# A minibinder against a FAS1-like dehydratase domain

Our target is a bacterial FAS1-like dehydratase domain-containing protein: MYIDREKARDHAIAPLPFEVERGRLRFFAETIGLTDPIYHDVDAARRRGHRDLPVPPTFLSNALELEIPNPLGWLAELGGDLTKTTHAEQGFTYHAMAYAGDRLMLERKVVDVYTKKNGALEFVVKNTQVKRDDETLADARFVIVLRHPEATG

We start from this 72-residue minibinder: GMRLVARVLKEDLDDPDAKIIRFNVYVAPADDDDEEDEELIAEFEVDKSKLTLGQQLLKFLRVLEEQYDRRN

Co-folded model of the target and the binder:
């Protein structure tokens, strides 16, 4: 089964608000091995010119996974067969720093669905924006491929 | 700002039996979406026979974080 492009682009994914907490940032930094004191000690961060604990860029992507335990649930809802998936691309564009205490909004949208190899490979593109008020702090692009072995490629 | 992209090698995507999937990691300025301006800065692979999709995503995040830290 192929995903309907028009339906996928019209599919509403609820925006996710989240408030950045120091404890969560410290735990994340410990988990991925960030040892610079700016990620753990507010006074150290402020001496380095930050207004609070800075958010590592990858935390914004990891926050998506923490808020959605099944990170491919959106794909399954569109009829994608998760047993036939391969990651094709993960992109991240970082524009501005976030800090502990910030209130962020995560806005996600399927922006394209297309095929290659005469339908053997189906590509699904999802974009994510991370915003603070009206400022976009980061963008992420996720491309996953669904294989259709019945198609001749 | 900067843009970091991990992209699968075409030949591994074209092989339906591939278990080791290789990725190139590129950097570009945040406001430049032209792939011709992307600079190759790293490579890595995932073993689909050993890693769940979630574990593959975590590996992407760790690799991207490492490349970001090297450049900032």
């Amino acid at each position: 089964m192929y995903i309907d492009r028009e339906k996928a682009r019209d599919h509403a994914i609820a925006p996710l608000p989240f408030e950045v907490e120091r404890g969560r940032l410290r735990f994340f930094a410990e988990t991925i091995g960030l040892t610079d004191p700016i990620y753990h000690d507010v006074d150290a961060a402020r001496r380095r010119g930050h207004r609070d604990l800075p958010v590592p860029p990858t935390f914004l992507s990891n926050a998506l996974e923490l808020e959605i335990p099944n990170p491919l649930g959106w794909l399954a809802e569109l009829g994608g067969d998760l047993t036939k998936t391969t990651h094709a691309e993960q992109g991240f564009t970082y524009h501005a720093m976030a800090y502990a205490g910030d209130r962020l909004m995560l806005e996600r949208k399927v922006v394209d669905v297309y095929t290659k190899k005469n339908g053997a490979l189906e590509f699904v593109v999802k974009n994510t924006q991370v915003k603070r008020d009206d400022e976009t702090l980061a963008d992420a692009r996720f491309v996953i491929v669904l294989r259709h072995p019945e198609a001749t490629g | 700002g900067m843009r970091l992209v991990a992209r699968v090698l075409k030949e591994d995507l074209d092989d339906p039996d591939a278990k080791i999937i290789r990725f190139n990691v590129y950097v570009a300025p945040a406001d430049d979406d032209d792939e011709e301006d992307e600079e190759l800065i790293a490579e890595f692979e995932v073993d689909k026979s050993k890693l769940t999709l979630g574990q593959q995503l975590l590996k992407f995040l760790r690799v991207l974080e490492e490349q970001y830290d090297r450049r900032n």

Let's get our bearings. The binder's first strand pairs with the target strand running from A88 to Y94. Its first helix sits by target K117, L121, F123 and V145. Its second helix runs from target L72 and H87, past Q90, to I32, P57 and T58.

All the structures and binding effects here are computed estimates, and it would take experiments to confirm them. Each variant is compared with its parent, the best design so far.

## The paired strand and its flanking helices

We begin with V5->S, A6->G, L13->E and E65->S on the binder: predicted binding is down against the parent. Binder L13 lies among target T86, L121, F123 and V145; glutamate keeps only F123 of these, and forms a salt bridge with target K116. Binder S5 lets go of target E89, while G6 keeps its backbone pairing and S65 still hydrogen-bonds to target T58. A charge in a greasy patch, or a floppier strand, could explain the loss, but we cannot separate them.

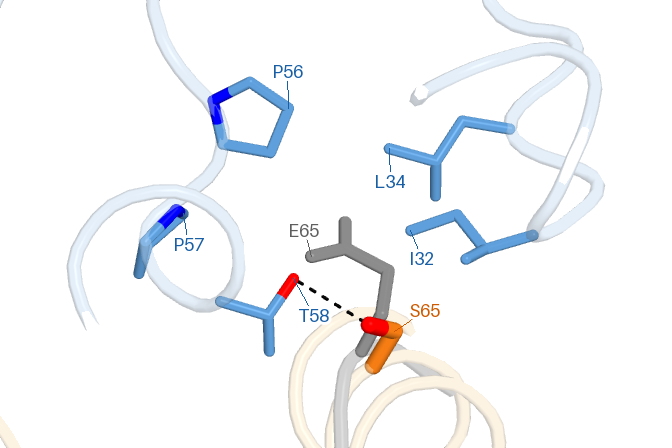
Binder E65->S, with the old side chain gray, the new one orange, and target I32, L34, P56, P57 and T58 blue. Each close-up shows one of several predicted models, with close polar atoms joined by dashes; only those that persist from model to model count as bonds in the text.

The pair V8->L and K10->Y has no appreciable effect on predicted binding. Binder position 8 holds target A88 as before. Tyrosine removes a positive charge near target K117 and rests against that lysine and target K116, L121 and F123. That sounds attractive, but binder L13 loses target F123, so perhaps one contact simply replaces another.

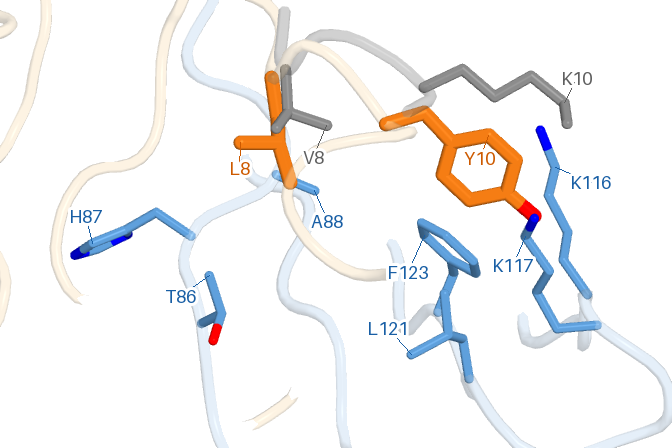
Binder K10->Y and V8->L near target A88, K116, K117, L121 and F123.

## The second helix, from target H87 to T58

After L53->T, the binder is expected to hold the target about as tightly as the parent does. The leucine touches target L72 and H87, whereas the shorter threonine reaches only H87. Leucine's contact with L72 apparently contributes little.

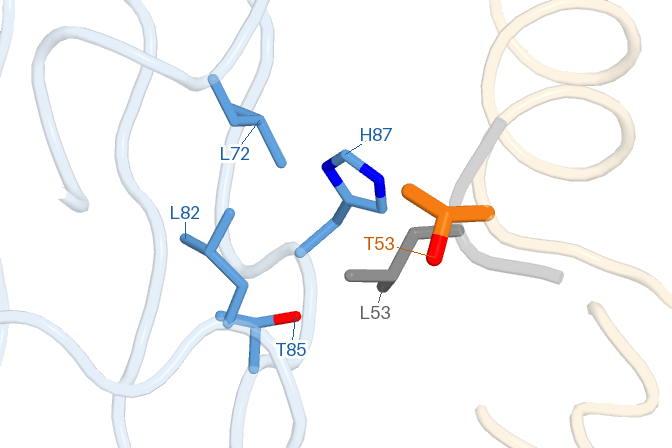
Binder L53->T beside target L72, L82, T85 and H87.

Now L53->F with D69->N: computed binding goes up, and this variant becomes the parent. The phenylalanine keeps target L72 and H87, extends to T85, F142 and I144, and adds a backbone hydrogen bond to H87. Binder position 69 only grazes the target either way. The likely explanation is that the large ring fills a mostly hydrophobic pocket, although the mutations are not tested separately. The gain comes even as binder M2 loses its backbone pairing with target Y94.

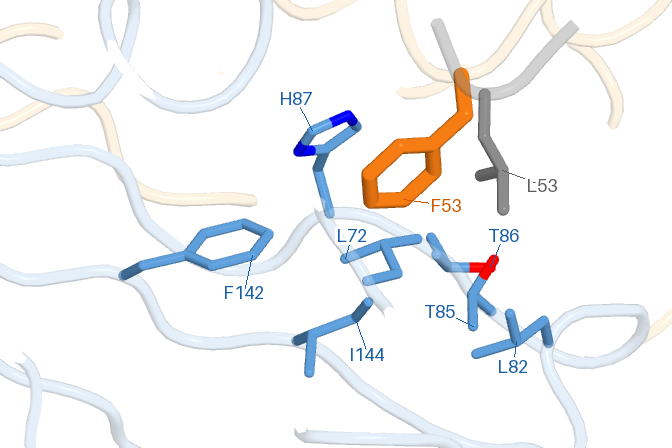
Binder L53->F among target L72, T85, H87, F142 and I144.

Together, F23->I, K48->E, F60->Y and E65->R leave predicted binding about where it is. Binder position 23 loses target H87, but E48 still hydrogen-bonds to target T86, and Y60 still meets target H87 and Q90. Binder R65 trades hydrogen bonding with target T58 for the backbone of target I32. These sites seem to tolerate even reversed charges, unless opposing effects cancel. We keep the parent.

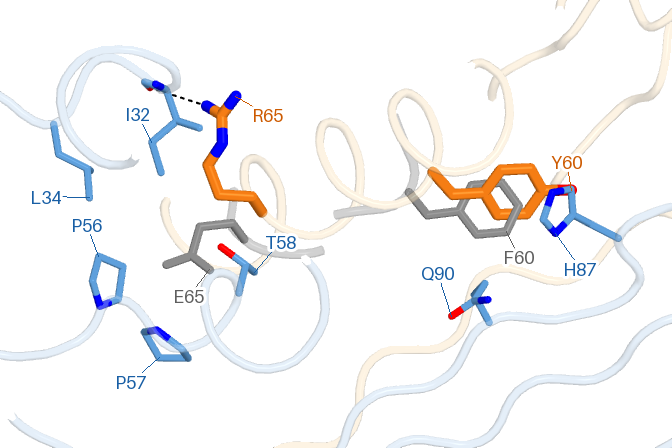
Binder E65->R and F60->Y with target I32, L34, T58, H87 and Q90.

With F60->I, the modelled binder grips more tightly than the parent, and we carry the isoleucine forward. This is a lone mutation, so it earns the credit. Yet both side chains touch target H87 and Q90. What changes is the neighborhood: binder L57 now reaches target H87, and binder L64 reaches target Q90. The smaller side chain may let the helix settle against the target strand.

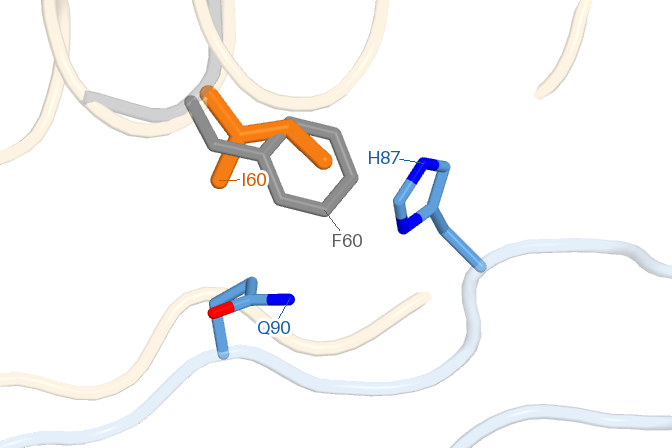
Binder F60->I next to target H87 and Q90.

## Around the rim of the interface

Next, M2->N on the binder: predicted binding is flat. In this parent, the methionine only brushes target F92, T93 and Y94, and asparagine does the same, so there seems little to lose.

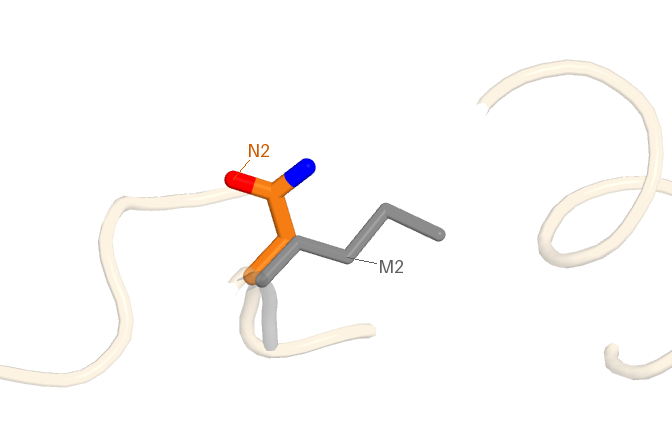
Binder M2->N, with no target residue close enough to draw.

Combining R7->K and D14->F makes no real difference to computed binding. The salt bridges to target E89 and K117 give way to simple packing, with binder K7 against E89 and binder F14 against target K117 and L121. Exposed salt bridges often contribute little because water competes for the charges, which may be the case here.

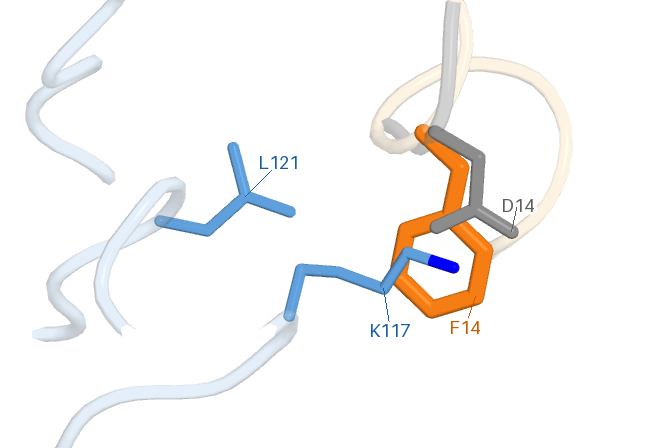
Binder D14->F beside target K117 and L121.

After F23->S, the predicted hold is much like the parent's. The ring on the binder's second strand leans on target H87, while serine makes no lasting contact. As with isoleucine earlier, that interaction appears dispensable.

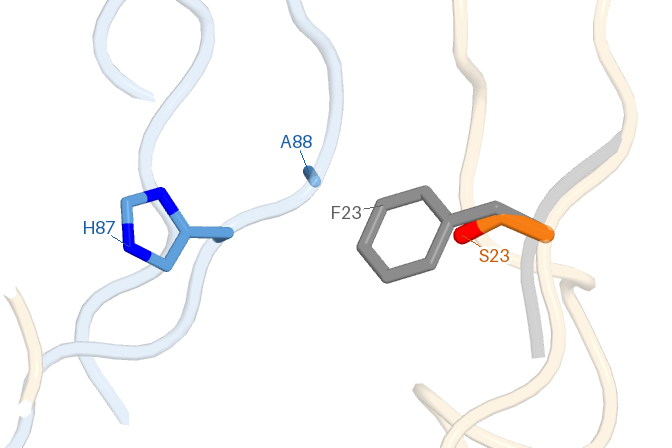
Binder F23->S near target H87 and A88.

Take P16->Y, K48->R, R62->L and N69->Y together: modelled binding goes down. Locally, things look promising. Binder Y16 lies against target R147, R48 adds a hydrogen bond to the backbone of target T85, and L62 keeps target I32. Binder Y69 engages target L34, Y39 and P57. But elsewhere, binder L13 loses its backbone hydrogen bond to target R147, and binder L4 and L58 lose their packing with target F92 and T31, respectively. Bulk at the edges may be disturbing the overall fit.

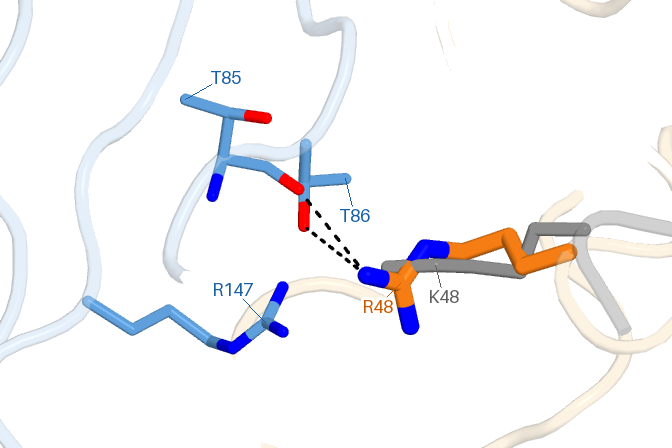
Binder K48->R with target T85, T86 and R147.

The set M2->S, R7->K, L13->V and R62->E leaves expected binding essentially unchanged. Binder position 2 stays peripheral, position 7 again gives up its salt bridge, and position 62 still touches target I32. Valine at 13 exchanges target F123 for L121 while keeping V145 and the backbone hydrogen bond to R147. Unlike glutamate, it preserves the hydrophobic character that this patch probably prefers.

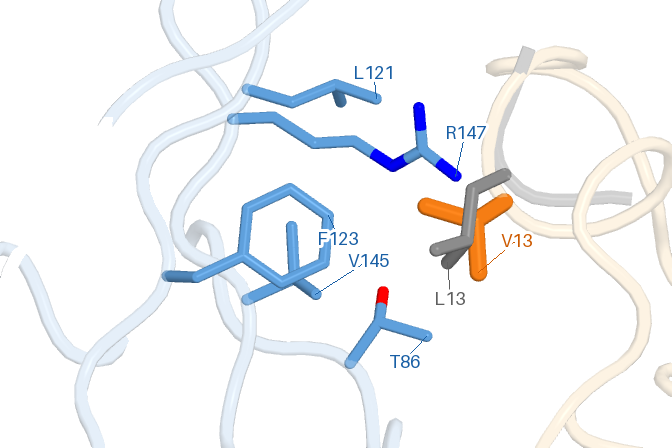
Binder L13->V among target T86, L121, F123, V145 and R147.

## The patch around target L34, Y39 and P57

After Q56->I and N69->Q, the binder is predicted to hold on about as well as the parent. Binder I56 meets target H87 just as the glutamine does. The longer Q69 reaches target L34 and hydrogen-bonds to Y39, which asparagine only approaches. Meanwhile, binder F23 and L57 slip off target H87, possibly offsetting any benefit. The parent stays.

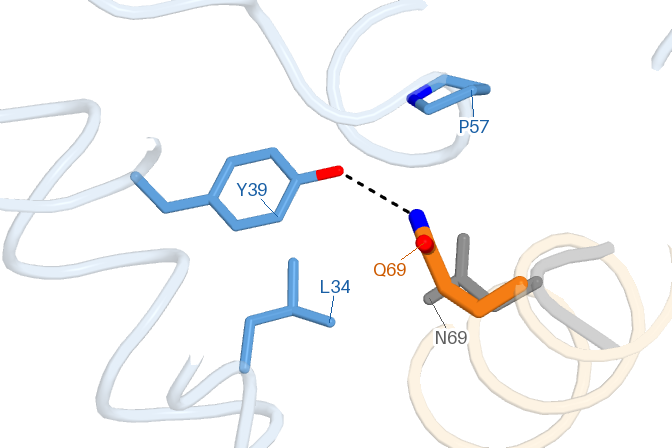
Binder N69->Q near target L34, Y39 and P57.

Now V5->L, P16->E, I21->L and E65->A: predicted binding is up, and all four pass into the new parent. Binder A65 gives up glutamate's hydrogen bonds to target T58 and sits against target L34 and P57. Alanine favors helices and brings no charge to this largely nonpolar patch, which may help. But binder L21 also gains target T86, and binder E16 moves against target R147, albeit near the like-charged target E150. Binder L5 keeps target E89, and binder M2 pairs with target Y94 again. We cannot credit any single mutation.

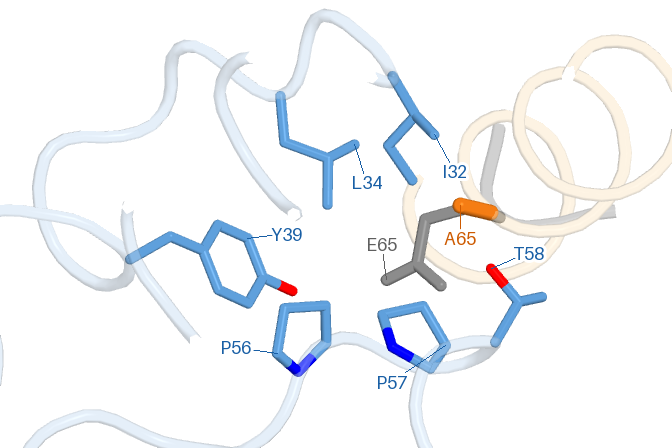
Binder E65->A with target I32, L34, Y39, P56, P57 and T58.

## Along the target strand and beside F142

Making M2->I and F53->R weakens predicted binding. The arginine still touches target L72 and H87, and it hydrogen-bonds to T85 and the backbone of L82, but it loses the ring's contacts with F142 and I144. Those polar bonds probably fail to repay the cost of a charge in a hydrophobic pocket. Binder I2 also loses its pairing with target Y94, so the blame may be shared.

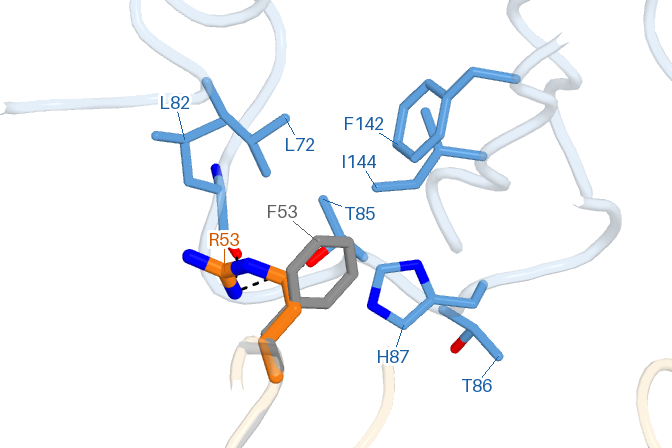
Binder F53->R among target L72, L82, T85, H87, F142 and I144.

After R3->F and V8->Y, the modelled binder holds the target more loosely than the parent does. Binder F3 lies over target G91, F92 and T93, a stretch that arginine hardly reaches. Binder Y8 keeps target A88 and adds F123. Binder L21 does lose target T86, but the contacts offer no clear explanation for the drop.

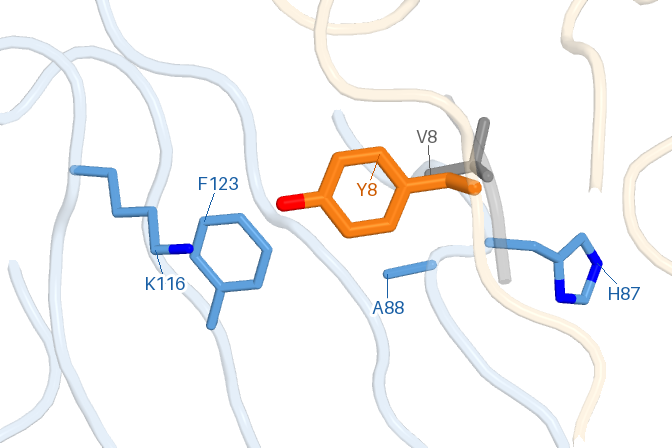
Binder V8->Y near target H87, A88, K116 and F123.

Consider A6->R on its own: predicted binding falls far below the parent's. The backbone pairing with target Q90 survives, and arginine adds hydrogen bonds to Q90 and the backbone of target H87. However, packing is lost between binder M2 and target Y94, binder L5 and target E89, and binder L21 and target T86. We can infer that a long, charged side chain fits poorly here and pushes other parts of the interface out of place.

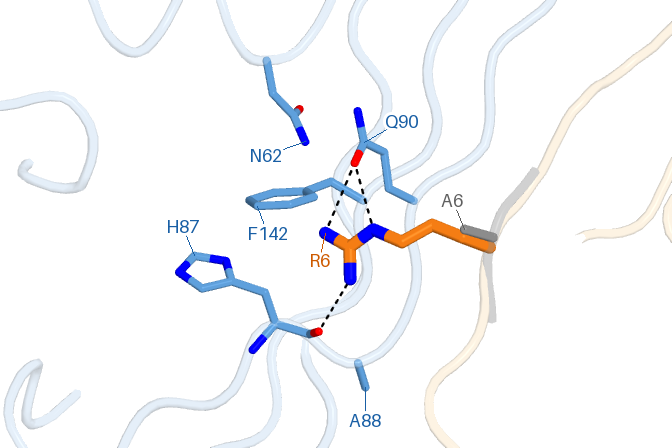
Binder A6->R beside target N62, H87, A88, Q90 and F142.

## The whole interface

The best design carries V5->L, P16->E, I21->L, L53->F, F60->I, E65->A and D69->N. Its modelled interface is a confident one, and it is predicted to bind far better than the start.

Here is its sequence: GMRLLARVLKEDLDDEDAKILRFNVYVAPADDDDEEDEELIAEFEVDKSKLTFGQQLLKILRVLAEQYNRRN

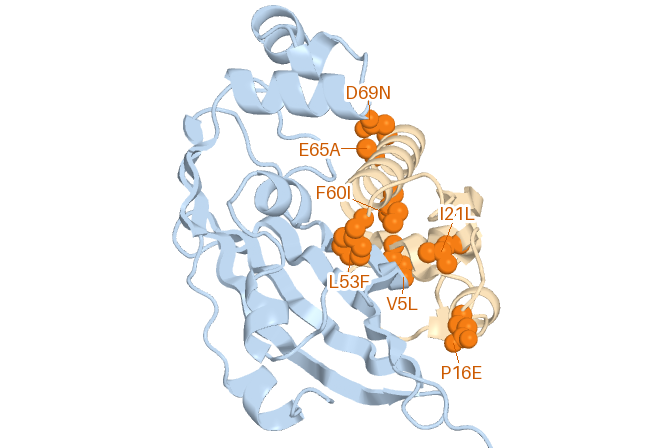
The whole final complex, with the target pale blue, the binder pale orange, and side chains that differ from the start as orange spheres.

So what does this target want? The predictions favor a binder strand whose positions 2, 4, 6 and 8 pair with the backbone of target Y94, F92, Q90 and A88, with a small alanine at 6. On the binder's second helix, they favor phenylalanine at 53, reaching target F142 and I144, and isoleucine over an aromatic ring at 60. Less certainly, because the evidence comes from combined mutations, they favor an aliphatic residue at binder position 13 and alanine at 65. The ring at binder position 23 and the salt bridges from 7 and 14 appear optional.

Above all, the predictions argue against arginine at binder position 6. They also caution against charge at 13 or 53, and against loading the rim with bulky residues, since extra contacts there need not mean tighter predicted binding.